Designing a minibinder against a DUF7832 domain-containing protein

The target is a DUF7832 domain-containing protein from Pseudomonadota.

Target sequence: MAIDRMDWHYGSDGFPDDVPEENAGVHIGFFLTWAFEQGLAGDIHTEEEPEAIAQLLRREITGVEFLIKYCDEKLWGEDFNETGEAFAVDYYQEDNGNFARQYAHYLQDFNDTFSEYADYRVPDTWEHYDRIKALLNQRFSQWQQWKQAV

Starting binder sequence: FEEQLQEIRRRVADPKSKKAGLFLLARFRLYKYDAKTAKDPEVKASYEFLRDLVYAIMLAYHPEKLDH

This is the structural model for those sequences.
Amino acid sequence: MAIDRMDWHYGSDGFPDDVPEENAGVHIGFFLTWAFEQGLAGDIHTEEEPEAIAQLLRREITGVEFLIKYCDEKLWGEDFNETGEAFAVDYYQEDNGNFARQYAHYLQDFNDTFSEYADYRVPDTWEHYDRIKALLNQRFSQWQQWKQAV
Amino acid sequence: FEEQLQEIRRRVADPKSKKAGLFLLARFRLYKYDAKTAKDPEVKASYEFLRDLVYAIMLAYHPEKLDH
Repeated sequence: MAIDRMDWHYGSDGFPDDVPEENAGVHIGFFLTWAFEQGLAGDIHTEEEPEAIAQLLRREITGVEFLIKYCDEKLWGEDFNETGEAFAVDYYQEDNGNFARQYAHYLQDFNDTFSEYADYRVPDTWEHYDRIKALLNQRFSQWQQWKQAV
Repeated sequence: FEEQLQEIRRRVADPKSKKAGLFLLARFRLYKYDAKTAKDPEVKASYEFLRDLVYAIMLAYHPEKLDH
């Protein structure tokens, strides 16, 4: 089961008709980029497209561009290694799960960070990515400690 | 595209293997993208063929990697 998909967003009635479909992927691309910077990419990417990962980490392509070309516009657990998948399940996928209720879930953190933007209007830029990166570092650290306690 | 077919043959020599499964899924995603974005009809048809070929192999040996 997918963690998230771009078409769940651009295919919904709530998606604005004046933005490109790529905007459906900005929140997904930021999470993917962060995860890959933390060494959480899955074997499918590290073994089969290591240069594409290198381009992303050098900021030569965006997380949305990676998501579209290499992930079929979908984010699956197998896009991450075991640790990354477990974190994505608890923090991103299970938006009302035990970690999410005790600390937060990703989409709420994304919306809070970018509260000046209407839905699907956050620009796909490295400046905007850098605004949420520190929070994602914090949530990952919280999750690691939480996993040890449970 | 003959080089692509030869690579599929090499990388899927043991089609049940985990490495073949990773390769097949990665190439399916790429060929799907390339088929969608190609402008030349012959190039587009070639990527559609490669996409469908790796999909058929995945269906046979790695059906758990397919999303419905």

All structures and binding outcomes here are computational estimates, and none has been measured.

Problem 1. The starting binder is the current lead. Explain whether its Arg10Glu, Leu25Met, His68Gln variant is predicted to gain or lose affinity for the target.

Solution. Neither; predicted affinity is about conserved, and the lead stays. In the binder's second helix, Leu25 rests against the target's Ile44. The flexible methionine keeps that contact and also reaches the target's Trp76 and Glu78, while the binder's Asp67 meets the target's Lys74. Positions 10, in the first helix, and 68, at the tail end, have no lasting hold on the target before or after. The extra contacts bring no evident net benefit.

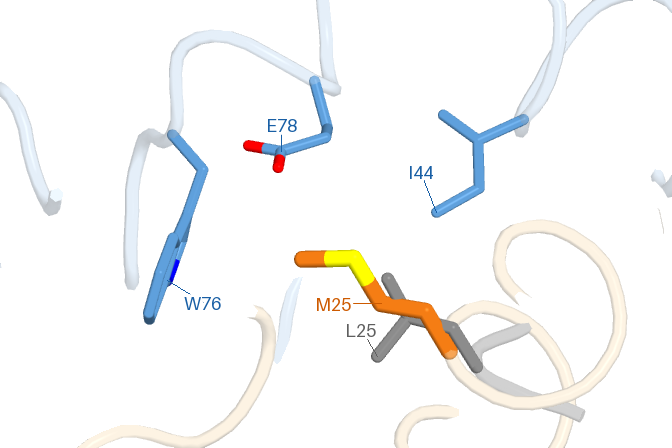
Leu25Met is shown with the old side chain in gray, the new one in orange, and the target's Ile44, Trp76 and Glu78 in blue. Each close-up shows one of several predicted models, with close polar atoms joined by dashes; the description keeps to bonds found in a majority of the models.

Problem 2. What is the predicted net effect on binding when the current lead receives Phe23Leu and Arg29Gln?

Solution. A large net loss is predicted, so neither change is kept. Both positions are in the second helix. In the lead, Phe23 lies against the target's Glu48, while Arg29 lies along the target's Tyr70 and Cys71 and forms a salt bridge with its Asp79. The variant cannot be placed reliably on the target, so its contacts are unknown. Glutamine lacks arginine's charge and reach, and leucine offers less surface than phenylalanine, so either could be responsible.

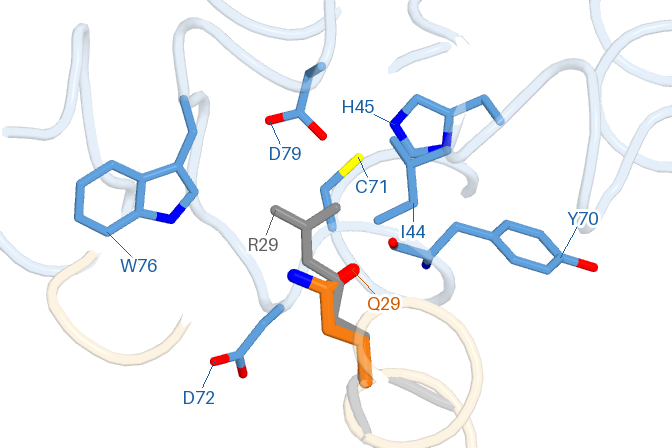
Arg29Gln is laid onto the earlier design's pose, near target residues including Tyr70, Cys71 and Asp79.

Problem 3. Would Lys18Ile, Leu25Gln and Leu30Trp together be expected to compromise the binder's hold on the target?

Solution. Yes, the predicted hold weakens, and the lead stays. All three sit in the second helix. Lys18 only grazes the target's Asp43, and isoleucine loses that touch. Gln25 keeps the contact with the target's Ile44 and adds a hydrogen bond to its Glu78. Leu30 nestles against the target's Lys69 and Tyr70, whereas tryptophan keeps Tyr70, gives up Lys69 and hydrogen-bonds to the target's Glu49. The binder's Arg29 also gains a hydrogen bond to the Tyr70 backbone. New hydrogen bonds evidently do not guarantee improvement, though this round cannot single out the costly change.

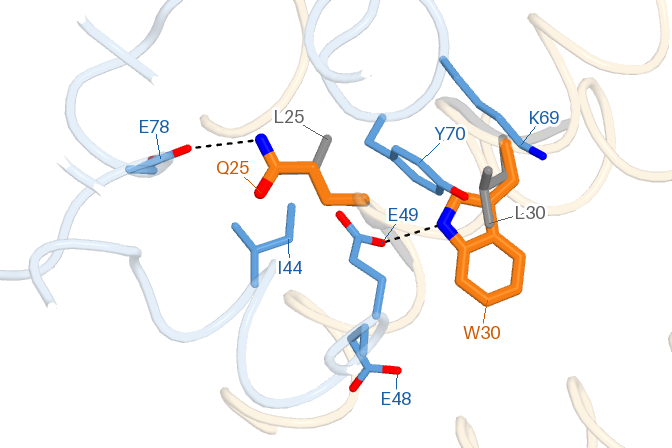
Leu30Trp and Leu25Gln are shown with the target's Ile44, Glu48, Glu49, Lys69, Tyr70 and Glu78.

Problem 4. What would you expect if Tyr31Phe were applied to the current lead?

Solution. Expect roughly unchanged binding, and the lead stays. Position 31 is in the second helix, but neither ring engages the target consistently. Removing the hydroxyl group therefore seems to cost the interface nothing.

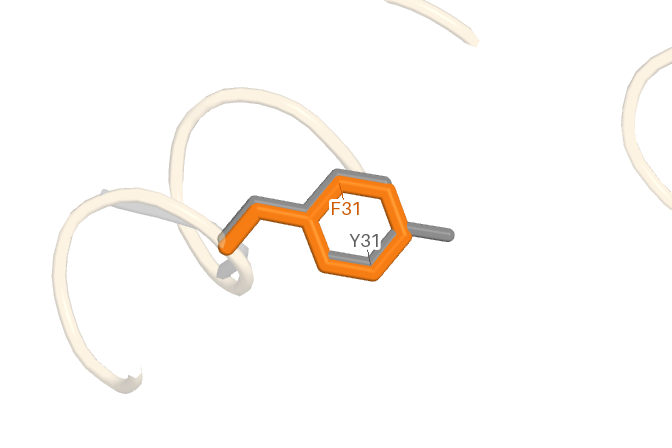
Tyr31Phe is shown with no target residue close enough to draw.

Problem 5. Is the Leu22Val, Asp67Leu variant predicted to bind the target worse?

Solution. No, about equally in the prediction, and it is not adopted. In the second helix, the smaller Val22 still meets the target's Asp43 and Ile44, as leucine does. In the tail, Leu67 gives up aspartate's salt bridge with the target's Arg5 and its contact with the target's Trp76. The binder's Arg29 also comes to touch the target's Ile44. The tail's salt bridge looks dispensable, although the changes could be offsetting each other.

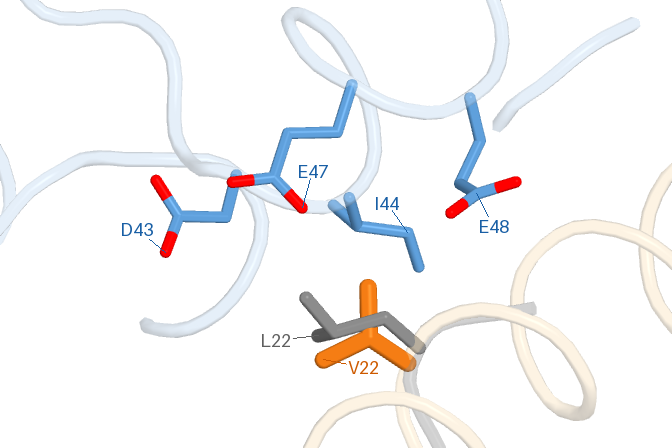
Leu22Val is shown with the target's Asp43, Ile44, Glu47 and Glu48.

Problem 6. Would His68Gln alone be a predicted gain or loss for binding?

Solution. Neither one; predicted binding is about the same, and the lead stays. The binder's His68 has no settled partner on the target, while glutamine leans against the target's Trp76. Chain ends are often mobile, which may be why this added contact counts for little.

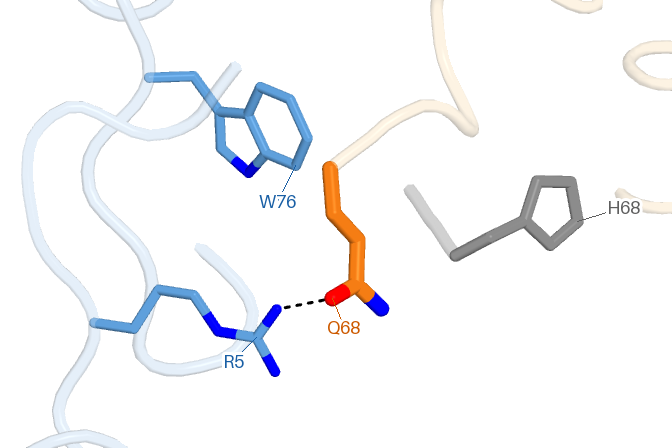
His68Gln is shown with the old binder laid onto the new pose, beside the target's Arg5 and Trp76.

Problem 7. Explain whether the Phe23Glu, Leu25Gln variant is predicted to gain or lose affinity compared with the current lead.

Solution. It loses a great deal of predicted affinity and is set aside. Glu23 still lies against the target's Glu48, but now brings one negative charge close to another. Gln25 touches the target's Ile44 without bonding to its Glu78. The binder's Leu22 comes away from the target's Asp43 and Ile44, and new salt bridges, from the binder's Lys19 and Asp67 to the target's Glu47 and Lys74 respectively, do not compensate. Repulsion at position 23 is a plausible cause, though it is not tested alone.

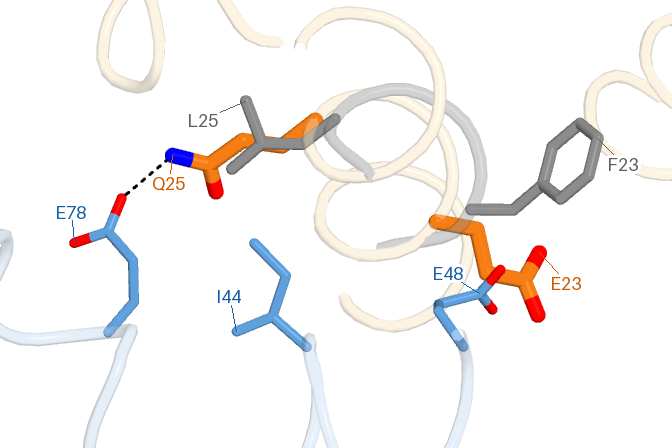
Leu25Gln and Phe23Glu are shown with the target's Ile44, Glu48 and Glu78.

Problem 8. What is the predicted net effect on binding when the current lead receives Leu25Gln and Asp67Phe?

Solution. A net gain is predicted, and this variant becomes the current lead. Gln25 preserves leucine's contact with the target's Ile44, while its amide hydrogen-bonds to the target's Glu78. That chemistry suits a spot where a hydrophobic side chain neighbors an acidic one. Phe67 gives up aspartate's contacts with the target's Arg5 and Trp76 and finds no regular partner. The credit belongs to the pair, especially since Gln25 also appears in the less favorable variants of rounds 3 and 7.

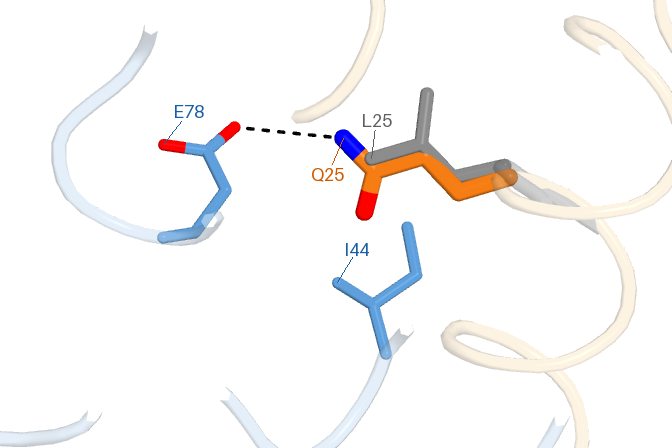
Leu25Gln is shown with the target's Ile44 and Glu78.

Problem 9. Would Arg29Trp be expected to compromise the current lead's hold on the target?

Solution. Yes, severely in the prediction, so Arg29 stays. The variant has no trustworthy modelled position on the target. Arginine lies along the target's Tyr70 and Cys71 and pairs its charge with the target's Asp79. A rigid, uncharged indole cannot form that salt bridge and may not fit the space. This single change shows that the position matters, and suggests that Arg29Gln contributes to the loss in round 2.

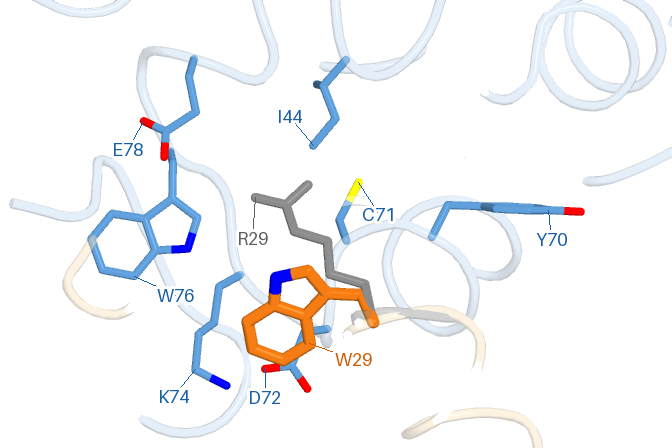
Arg29Trp is laid onto the earlier design's pose, near target residues including Tyr70, Cys71 and Asp72.

Problem 10. What would you expect if Leu30Trp alone were applied to the current lead?

Solution. Expect much weaker binding, so Leu30 stays. As in round 3, tryptophan trades contact with the target's Lys69 for a hydrogen bond to its Glu49 while still touching its Tyr70. Here the binder's Phe23 also loses contact with the target's Glu48. The large ring may disturb the seating of the helix, costing more than the hydrogen bond returns.

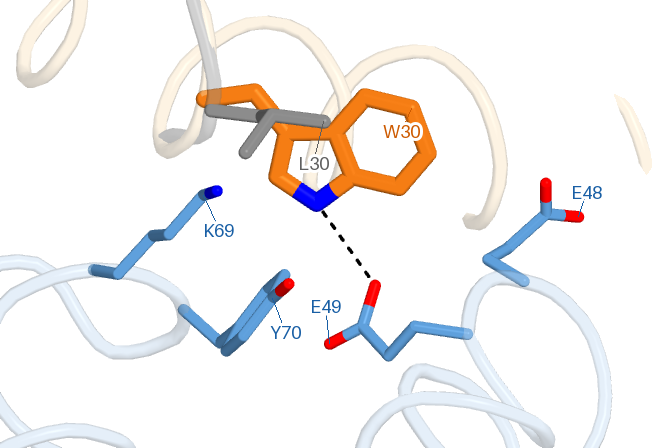
Leu30Trp is shown with the target's Glu48, Glu49, Lys69 and Tyr70.

Problem 11. Is the Gln4His, Phe67Asp variant predicted to bind the target worse?

Solution. Yes, predicted binding is worse, and the lead stays. Position 4, in the first helix, stays clear of the target either way. Asp67 recovers its salt bridge with the target's Arg5 and its contact with the target's Trp76, while the binder's His68 loses the contact it has with Trp76 in this lead. Restoring the salt bridge is evidently not enough to make this pair favorable.

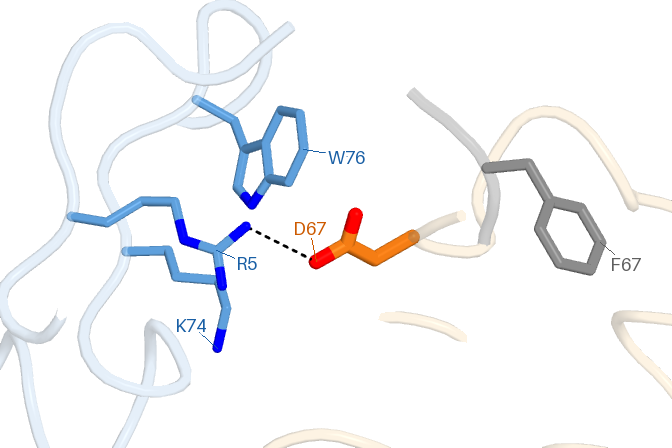
Phe67Asp is shown with the target's Arg5, Lys74 and Trp76.

Problem 12. Would Gln6Glu, Arg10Glu and Asp34His together be a predicted gain or loss for binding?

Solution. A predicted gain, and all three pass into the current lead. Positions 6 and 10, in the first helix, make no sustained contact with the target before or after. In the second helix, His34 just brushes the target's Lys69, which aspartate does not engage. So faint a contact hardly explains the result. Effects on the binder's own fold or charge distribution are possible, and no one change can be credited.

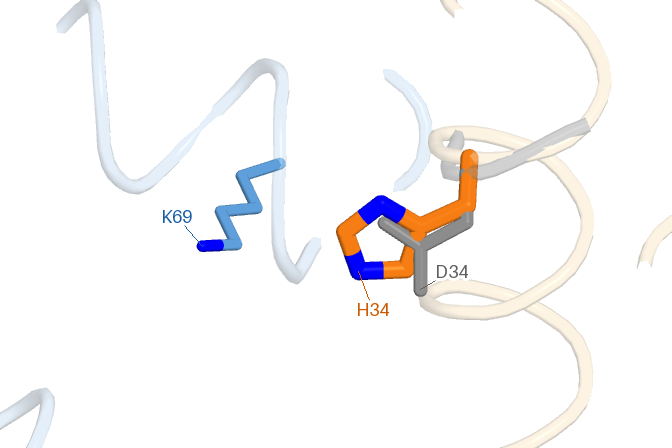
Asp34His is shown with the target's Lys69.

Problem 13. Explain whether the Leu22Phe variant is predicted to gain or lose affinity compared with the current lead.

Solution. Predicted affinity falls sharply, so Leu22 stays. Phenylalanine meets the same target residues as leucine, Asp43 and Ile44, but the binder's His68 loses a hydrogen bond it makes to the target's Glu78 in this lead. Since the smaller valine appears tolerated in round 5, a reasonable inference is that this site has too little room for an aromatic ring.

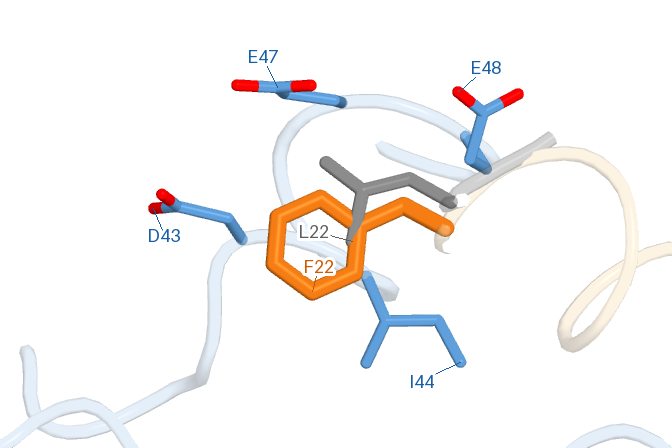
Leu22Phe is shown with the target's Asp43, Ile44, Glu47 and Glu48.

Problem 14. What is the predicted net effect on binding when the current lead receives Phe67Asp alone?

Solution. A net loss is predicted, so Phe67 stays. Phenylalanine has no persistent partner on the target, and aspartate now only skims the target's Trp76, with no salt bridge to its Arg5. This isolates a preference for phenylalanine over aspartate, in agreement with rounds 8 and 11, although direct contacts do not account for it.

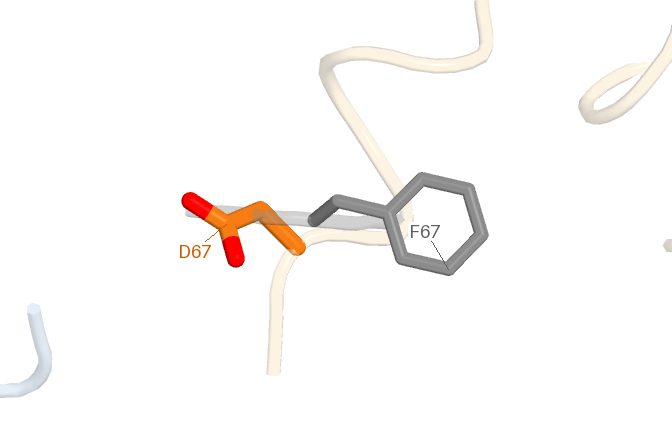
Phe67Asp is shown with no target residue near enough to draw.

Problem 15. Would Phe1Met be expected to compromise the binder's hold on the target?

Solution. Unlikely; the predicted hold tightens, and this variant becomes the current lead. Position 1 is at the binder's amino terminus, where neither side chain engages the target. The contacts offer no explanation for the gain.

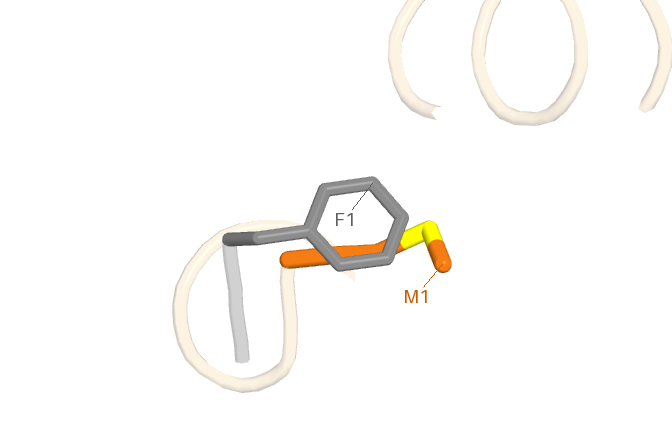
Phe1Met is shown with no target residue within drawing range.

Problem 16. What would you expect if Gln25Leu and Leu30Asn were applied to the current lead?

Solution. Expect weaker binding, so neither change is kept. Leu25 retains the contact with the target's Ile44 but cannot hydrogen-bond to its Glu78. Asn30 replaces leucine's snug fit against the target's Lys69 and Tyr70 with a hydrogen bond to the Lys69 backbone. Either could contribute, but as with tryptophan, a hydrogen bond at position 30 seems a poor substitute for leucine's nonpolar fit.

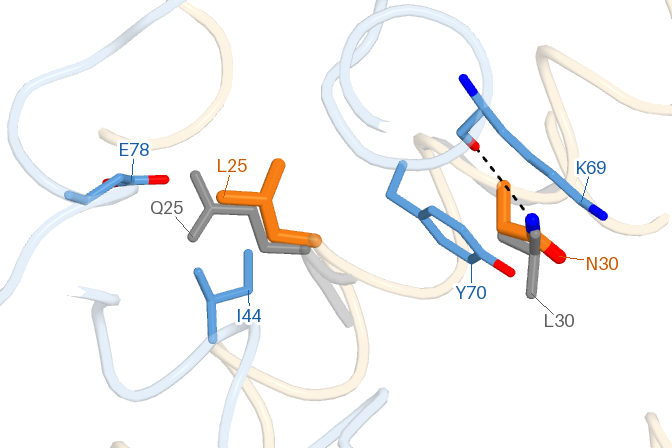
Gln25Leu and Leu30Asn are shown with the target's Ile44, Lys69, Tyr70 and Glu78.

Problem 17. Is the Gln25Phe, Arg29Val, Lys32Gln variant predicted to bind the target worse?

Solution. Yes, far worse in the prediction, and the lead stays. No dependable bound arrangement emerges, so the new contacts are unknown. The changes remove the side chains that bond to the target's Glu78 (Gln25), to its Asp79 and Tyr70 backbone (Arg29), and to its Asp72 (Lys32, which also sits near the like-charged target Lys74). Their effects cannot be separated, but every variant lacking Arg29 fares very poorly.

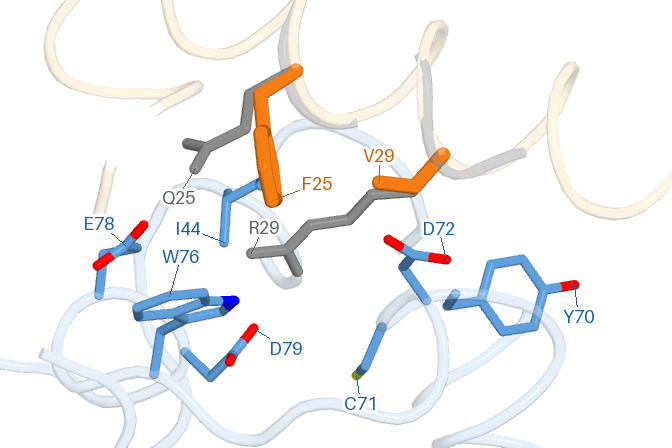
Arg29Val and Gln25Phe are laid onto the earlier design's pose, near target residues including Ile44, Tyr70, Glu78 and Asp79.

The best design overall is the lead from round 15, carrying Phe1Met, Gln6Glu, Arg10Glu, Leu25Gln, Asp34His and Asp67Phe. It is predicted to bind far better than the starting binder, with a confidently modelled interface.

Final binder sequence: MEEQLEEIRERVADPKSKKAGLFLQARFRLYKYHAKTAKDPEVKASYEFLRDLVYAIMLAYHPEKLFH

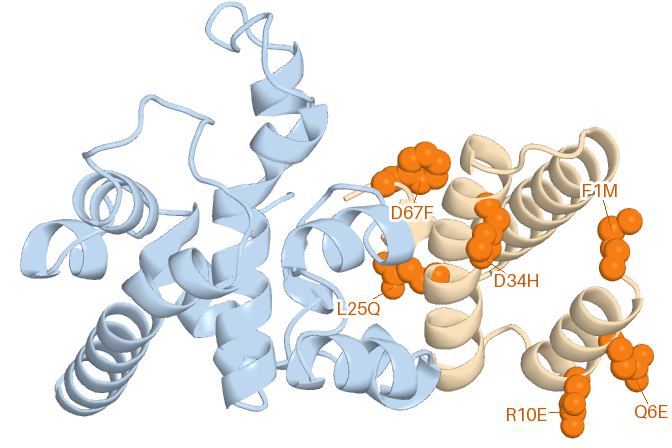
The whole final complex is shown with the target in pale blue, the binder in pale orange, and the side chains that differ from the start as orange spheres.

The predictions favor a binder whose second helix carries the interface, with positive charges facing the target's acidic residues. Arg29 has the clearest support, lying along the target's Tyr70 and Cys71 and pairing with its Asp79. The binder's Arg11, Lys18, Lys32 and Lys36 form salt bridges with the target's Glu48, Asp43, Asp72 and Glu73 respectively, though none is tested alone.

Among these charges, the predictions favor modest aliphatic side chains: Leu22 against the target's Asp43 and Ile44, and Leu30 against its Lys69 and Tyr70. The binder's Phe23 covers the target's Glu48, and the untested Ala26 and Tyr33 meet the target's Ile44 and Glu48, and Ile68 and Lys69, respectively. Glutamine at binder position 25 appears well suited to touching the target's Ile44 while bonding to its Glu78. In the binder's tail, His68 meets the target's Trp76 and Glu78, and phenylalanine is preferred to aspartate at 67 for reasons the contacts leave open.

The predictions argue against replacing Arg29, against bulky rings at binder positions 22 and 30, and, less certainly, against an acid at 23 or a small polar side chain at 30.